# Substitutions in a helical minibinder against nicotinamidase

The target was nicotinamidase, with this sequence: MPEEALIVVDMQRDFMPGGALPVPEGDKIIPIVNECVRKFRERGALIVATRDWHPENHISFREQGGPWPRHCVQNTPGAEFVVELPEDAVIISKATEPDKEAYSGFEGTNLAEILMEKGVKRVYVCGVATEYCVKATALDAVKHGFETYLLTDAIKGINPEDERKALEELQRAGVKLTSCSSI

The starting design was a 68-residue minibinder: HPLTPEERRQRRIDRLYRRIVRLNRRYRALVAEAERNGSSPELEARIEAVFDEIQALFQRVFDLKMEQ

Backbone model:
């Protein structure tokens, strides 16, 4: 029974440089995330990957009046993962309905139930973007009662000041900072 | 039973999404009218006003979701 889970947040093509909604230098953490997945798998941890998985008419898109360009559309190249995941990785698709947005991998999904059923007690969070989906996922993990870690060498954000504030808020909420390099 | 703080926050978020969905329908209808019948300064102003309101509502949803 894995007591640990690694949650890889939204490492998708559209969030990389050259994608529809890029995280600056988000591609720089790809090799670090790949190494982290390998290390956690060797430890017997559950590997989870979350993804934005939007219908074409998602309410958040600019052509629908929303704040974001069209991105991570279901069954398109933009929604594809850019990291190497094991075949048995748990894939969590979020924001899949037209009328609902979700930043957290827990929001509107069965992630908490899966983690509890597997006996997970500790979660480690990495991916993009630090001040959006990574922050929201880590906060929700704490609220669900998981001992929660953030892998600071395996995250990237869009705005440096908001990223700094997000890290401070996460620590105040009880999230512990660590790194892939020290695992 | 009184609502917990988390349940109250979720209810506020749900209300904001319902408003966003209604405004999205209005936005799309106005854009479709402009495409079918040509636009005007008045129609463009209405489209912009609805778009701006939707943006503000999305920001409010974001802020609520990021509260501890």
């Amino acid at each position: 029974m894995p007591e640990e889970a690694l949650i890889v947040v939204d490492m998708q093509r559209d969030f990389m440089p050259g994608g529809a909604l890029p995280v600056p230098e988000g591609d720089k953490i790809i090799p670090i995330v790949n190494e982290c997945v390998r290390k956690f798998r060797e430890r017997g941890a559950l590997i989870v990957a979350t993804r934005d998985w939007h219908p074409e008419n998602h309410i958040s898109f600019r052509e629908q009046g929303g704040p974001w360009p069209r991105h991570c559309v279901q069954n398109t190249p933009g929604a594809e993962f850019v990291v190497e995941l094991p075949e048995d990785a748990v894939i969590i698709s979020k924001a899949t309905e037209p009328d609902k947005e979700a930043y957290s991998g827990f929001e509107g999904t069965n992630l908490a139930e899966i983690l509890m059923e597997k006996g997970v007690k500790r979660v480690y969070v990495c991916g993009v973007a630090t001040e959006y989906c990574v922050k929201a996922t880590a906060l929700d993990a704490v609220k669900h009662g998981f001992e929660t870690y953030l892998l600071t060498d395996a995250i990237k954000g869009i705005n440096p000041e908001d990223e700094r504030k997000a890290l401070e808020e996460l620590q105040r909420a009880g999230v512990k900072l660590t790194s892939c390099s020290s695992i | 039973h009184p609502l917990t703080p988390e349940e109250r926050r979720q209810r506020r978020i749900d209300r904001l999404y319902r408003r966003i969905v209604r405004l999205n329908r209005r936005y799309r209808a106005l854009v479709a009218e402009a495409e079918r019948n040509g636009s005007s300064p008045e129609l463009e102003a209405r489209i912009e006003a609805v778009f701006d309101e939707i943006q503000a509502l999305f920001q409010r949803v974001f802020d609520l979701k990021m509260e501890q």

Every structure and binding outcome here came from prediction, with no experimental measurement.

Two binder helices lay across a site made largely of target loops. On helix 1, Asn24, Tyr27 and Arg28 met the target's Gln64, while Tyr17 and Val21 rested against its Glu101 and Asp99. On helix 2, Phe51, Ile54, Gln55 and Phe58 covered the target loop running from Ile59 to Pro67. Further along, the binder's Lys65 paired with the target's Glu107, and Phe62 and Met66 leaned on its Tyr103 and Tyr132.

## Round 1: N24Q

N24Q was predicted to benefit binding. The binder's Asn24 had packed against the target's Ile59 and hydrogen-bonded to Gln64. Gln24, one methylene longer, bonded to the backbones of both and packed against Gln64. Its reach probably let it bridge the loop, outweighing lost contacts elsewhere, including the salt bridge from Glu6 to the target's Lys143. This variant became the working design.

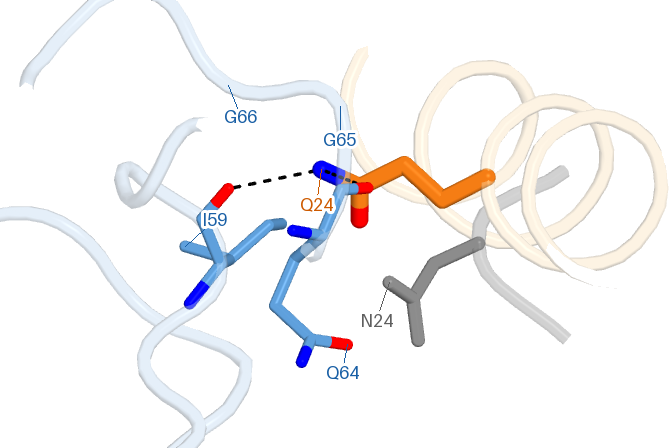
N24Q near target Ile59, Gln64, Gly65 and Gly66, with the old side chain gray, the new one orange and target residues blue. These views use one predicted model apiece and draw its polar contacts as dashes; the text goes by what most predictions agree on, which may be fewer bonds.

## Round 2: F51Q

The F51Q variant's affinity was estimated to be lower than the working design's. Phe51 on helix 2 had lain against the target's Gly65, whereas glutamine only grazed Gly65 and Arg62. The binder's Gln55 also lost its bond to the Gly65 backbone. Glycine leaves the backbone exposed, and a flat ring may cover it better than a flexible amide. Phe51 stayed.

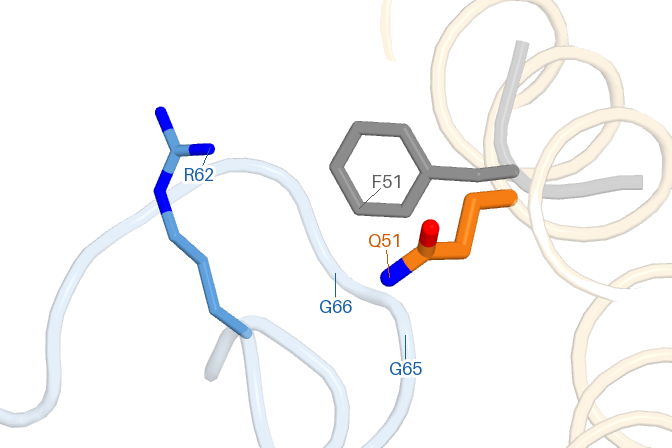
F51Q beside target Arg62, Gly65 and Gly66.

## Round 3: V21A and K65D

Bearing V21A and K65D, the binder was predicted to bind far less strongly, and no reliable complex emerged. Val21 had only brushed the target's Ile59, but Lys65 had bonded to the target's Glu101 backbone and formed a salt bridge with Glu107. Aspartate near those glutamates could be repelled, although the two substitutions' effects could not be separated. Neither was kept.

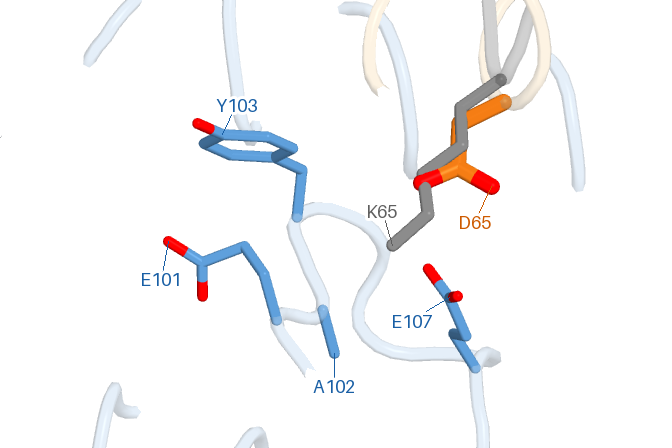
K65D near target Glu101, Tyr103 and Glu107.

## Round 4: I54H

For I54H, binding was expected to be far weaker than the working design's. Ile54 on helix 2 had made only marginal contact with the target's Gly65, and the histidine variant could not be placed with confidence. So small a contact did not explain the loss; perhaps isoleucine supported the binder's own helix packing. It was retained.

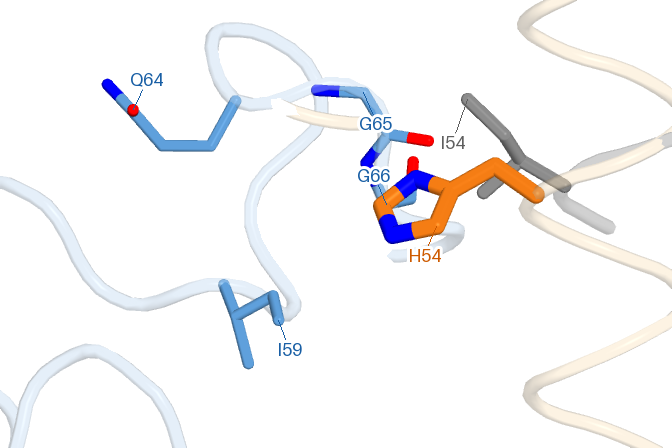
I54H beside target Ile59, Gln64, Gly65 and Gly66.

## Round 5: M66R

With M66R introduced, the predicted verdict was severe impairment. Met66, near the end of helix 2, had nestled among the target's Tyr103, Tyr132, Lys135 and Ala136. The arginine variant had no dependable binding geometry. A charged group plausibly suited this largely nonpolar patch poorly, especially beside a lysine. Met66 stayed.

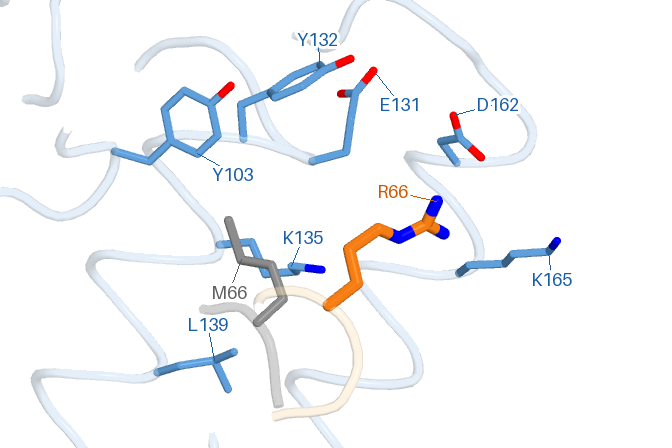
M66R near target Tyr103, Tyr132, Lys135 and Leu139.

## Round 6: Q68N

For predicted binding, Q68N was essentially inconsequential. The binder's terminal Gln68 had hydrogen-bonded to the backbone of the target's Glu169, and the shorter asparagine touched Ala173 instead. Either contact probably mattered little on a mobile tail. The working design kept Gln68.

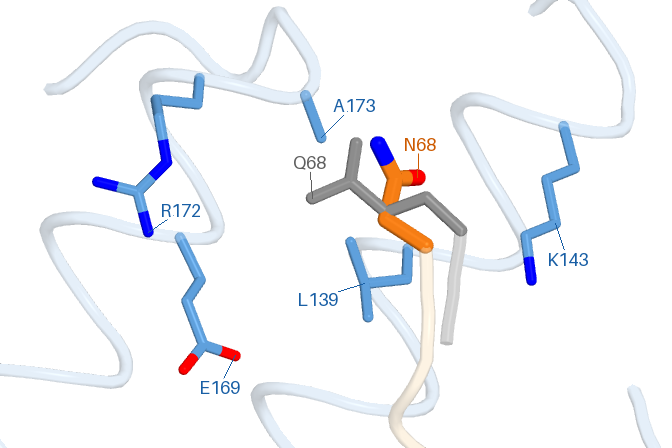
Q68N near target Glu169, Arg172 and Ala173.

## Round 7: R28Y

The R28Y variant's estimated affinity fell far below the working design's. Arg28 on helix 1 had hydrogen-bonded to the target's Gln64, and with tyrosine the complex became uncertain. A rigid, neutral ring may have been unable to replace arginine's long, flexible hydrogen-bond donor. Arg28 remained.

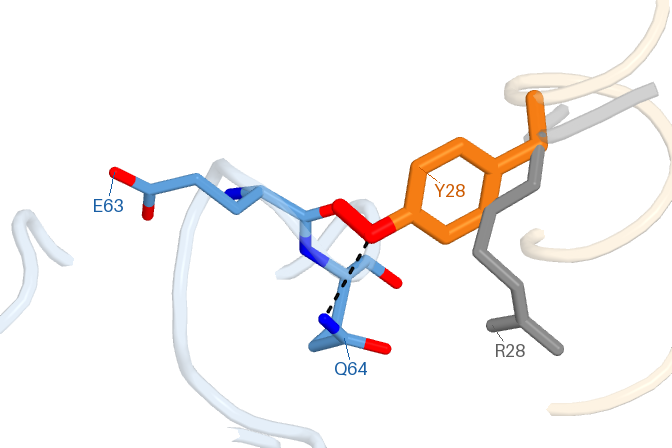
R28Y beside target Glu63 and Gln64.

## Round 8: Y27R and M66A

Carrying Y27R and M66A, the binder was modelled as binding much less strongly. Tyr27 had covered the target's Gln64 and Gly65, while Met66 had filled the patch around its Tyr103 and Ala136. No trustworthy arrangement was found for the variant. Losing either the ring or the methionine's bulk could have been responsible, and both substitutions were discarded.

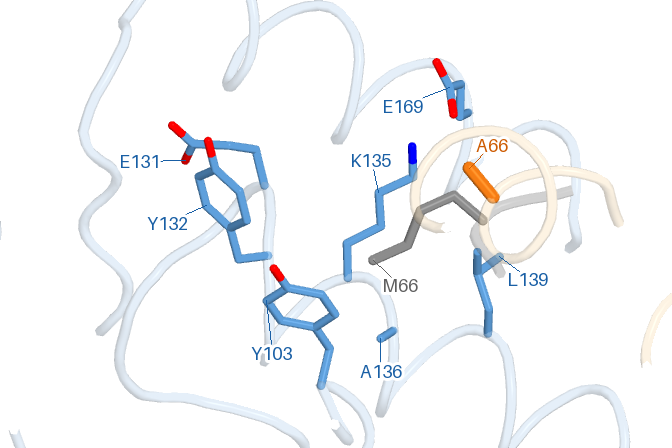
M66A near target Tyr103, Tyr132, Lys135 and Ala136, with the variant overlaid on the earlier design's pose.

## Round 9: K65Q

Binding of the K65Q variant was expected to be much weaker than the working design's, and its placement was unresolved. Glutamine can donate hydrogen bonds, as Lys65 had to the target's Glu101 backbone, but cannot form a salt bridge with Glu107. This lone substitution suggested that lysine's positive charge, perhaps with its reach, was important. Lys65 stayed.

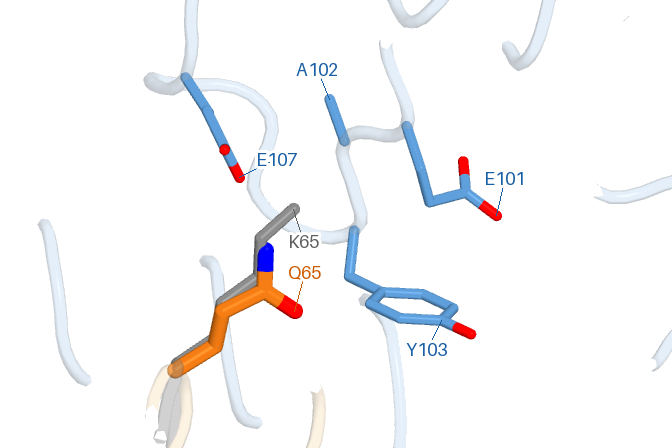
K65Q near target Glu101, Tyr103 and Glu107.

## Round 10: Q24H and M66D

Introducing Q24H and M66D brought a large predicted impairment, with no credible complex. Gln24 had bridged the target's Ile59 and Gln64 backbones, which a stiffer histidine might not manage. Aspartate replaced Met66 with a short, charged group at the mostly nonpolar patch by the target's Tyr103. The loss could not be assigned to either, and neither was adopted.

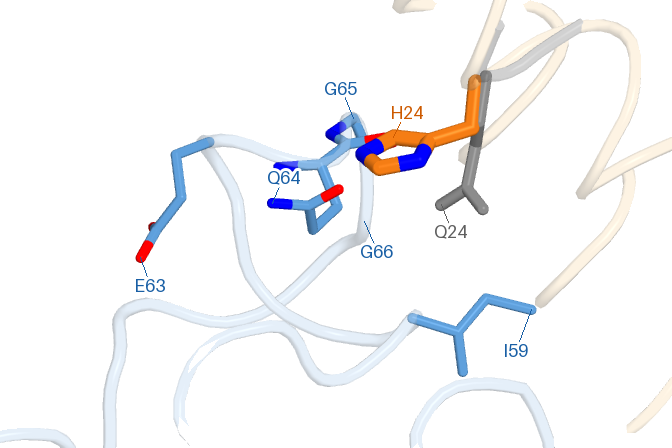
Q24H near target Ile59, Gln64 and Gly65, with the variant superimposed on the earlier design's pose.

## Round 11: V21K and F62Y

Together, V21K and F62Y were beneficial for predicted binding. Where Val21 had scarcely reached the target's Ile59, Lys21 formed a salt bridge with its Asp99. Tyr62 preserved phenylalanine's packing against the target's Tyr103 and Tyr132 and added a hydrogen bond to the Glu131 backbone. Either new polar contact could have supplied the gain. Both substitutions entered the working design.

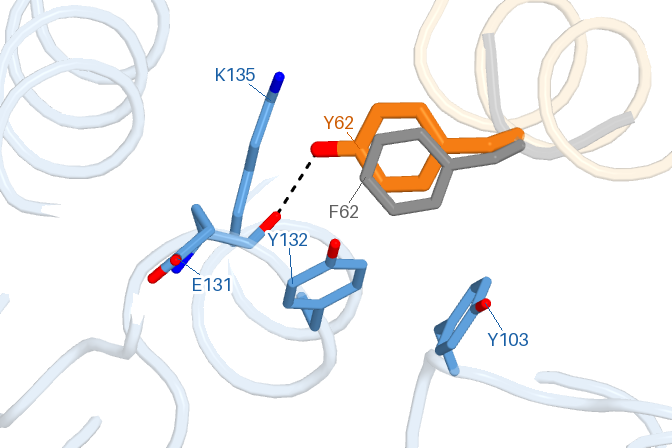
F62Y beside target Tyr103, Glu131, Tyr132 and Lys135.

## Round 12: R28A and K65F

Affinity with R28A and K65F was estimated to be far lower than the working design's, and the binder had no well-defined position. The substitutions removed the side chains that had bonded to the target's Gln64 and paired with its Glu107. Each position had already proved sensitive alone, so both may have contributed. Arg28 and Lys65 were retained.

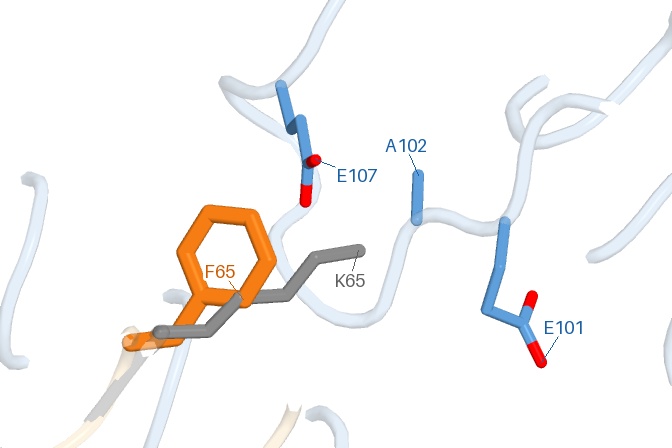
K65F near target Glu101, Ala102 and Glu107, with the variant laid over the earlier design's pose.

## Round 13: M66Y

Bearing M66Y, the binder was predicted to bind less strongly. Like methionine, Tyr66 packed against the target's Tyr103 and Ala136, and it added hydrogen bonds to Glu107 and the Tyr103 backbone. However, packing on Lys135 gave way to a hydrogen bond from the binder's backbone. The binder's Glu67 also lost its backbone bond to the target's Lys143 and approached the like-charged Glu169. The rigid ring may have displaced the end of the helix. Met66 stayed.

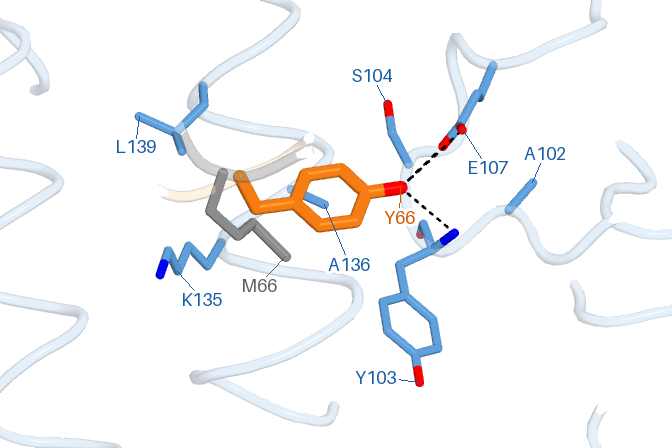
M66Y among target Tyr103, Glu107, Lys135 and Ala136.

## Round 14: Y17R

For Y17R, the expectation was weaker binding than the working design's. Tyr17 on helix 1 had packed against the target's Ile59, whereas arginine formed a salt bridge with Glu107. That glutamate already paired with the binder's Lys65, so a second partner may not have repaid the lost aromatic packing. Tyr17 was kept.

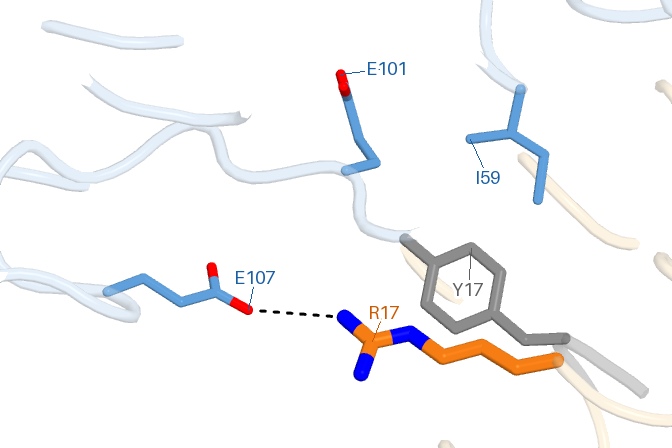
Y17R near target Ile59, Glu101 and Glu107.

## Round 15: F58Y

With F58Y, the predicted verdict was improvement. Phe58 on helix 2 had packed against the target's Ile59, Gly66 and Pro67. Tyr58 still covered Gly66 and Pro67, now touched Glu101, and hydrogen-bonded to the Ile59 backbone. Nearby, the binder's Tyr17 traded its Ile59 packing for a bond to Glu101. The added hydroxyl probably anchored a ring that already fitted, and F58Y joined the working design.

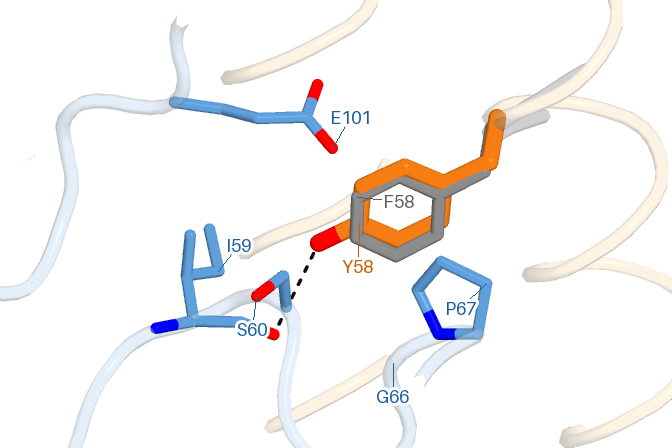
F58Y among target Ile59, Gly66, Pro67 and Glu101.

## The resulting design

The best design combined V21K, N24Q, F58Y and F62Y: HPLTPEERRQRRIDRLYRRIKRLQRRYRALVAEAERNGSSPELEARIEAVFDEIQALYQRVYDLKMEQ

Its predicted binding was far better than the starting design's, and its interface was modelled with confidence.

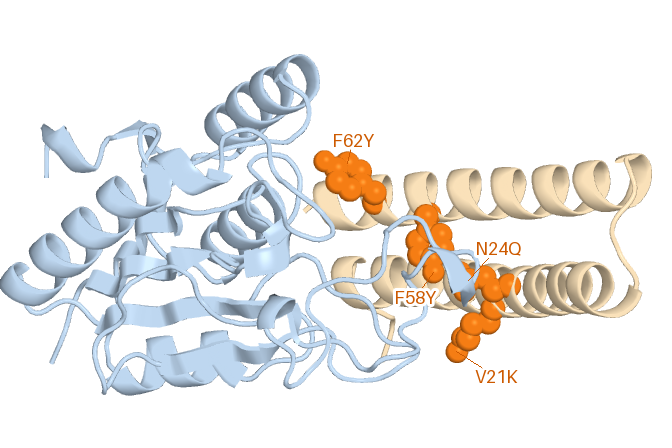
The final complex, with the target pale blue, the binder pale orange and side chains that differ from the start as orange spheres.

## What this target wants

Along the target's Ile59 to Pro67 loop, the predictions favored aromatic cover and hydrogen bonds to exposed backbone. The binder's Phe51 supplied the first, Gln24 the second and Tyr58 both, with Arg28 holding the target's Gln64. Ile54 was worth keeping despite its marginal contact, while Tyr27 was never tested alone.

Facing the target's acidic Asp99, Glu101 and Glu107, the predictions favored lysine at binder position 65 and tyrosine over arginine at 17. At the target's Tyr103 and Tyr132, they favored flexible, nonpolar methionine at 66 over arginine or tyrosine. Lys21 and Tyr62 were supported as a pair.

The predictions argued against removing the charge at 65, placing histidine at 54 or tyrosine at 28, and giving up the rings at 17 or 51. New polar contacts tended to be favored when they preserved most of the existing packing.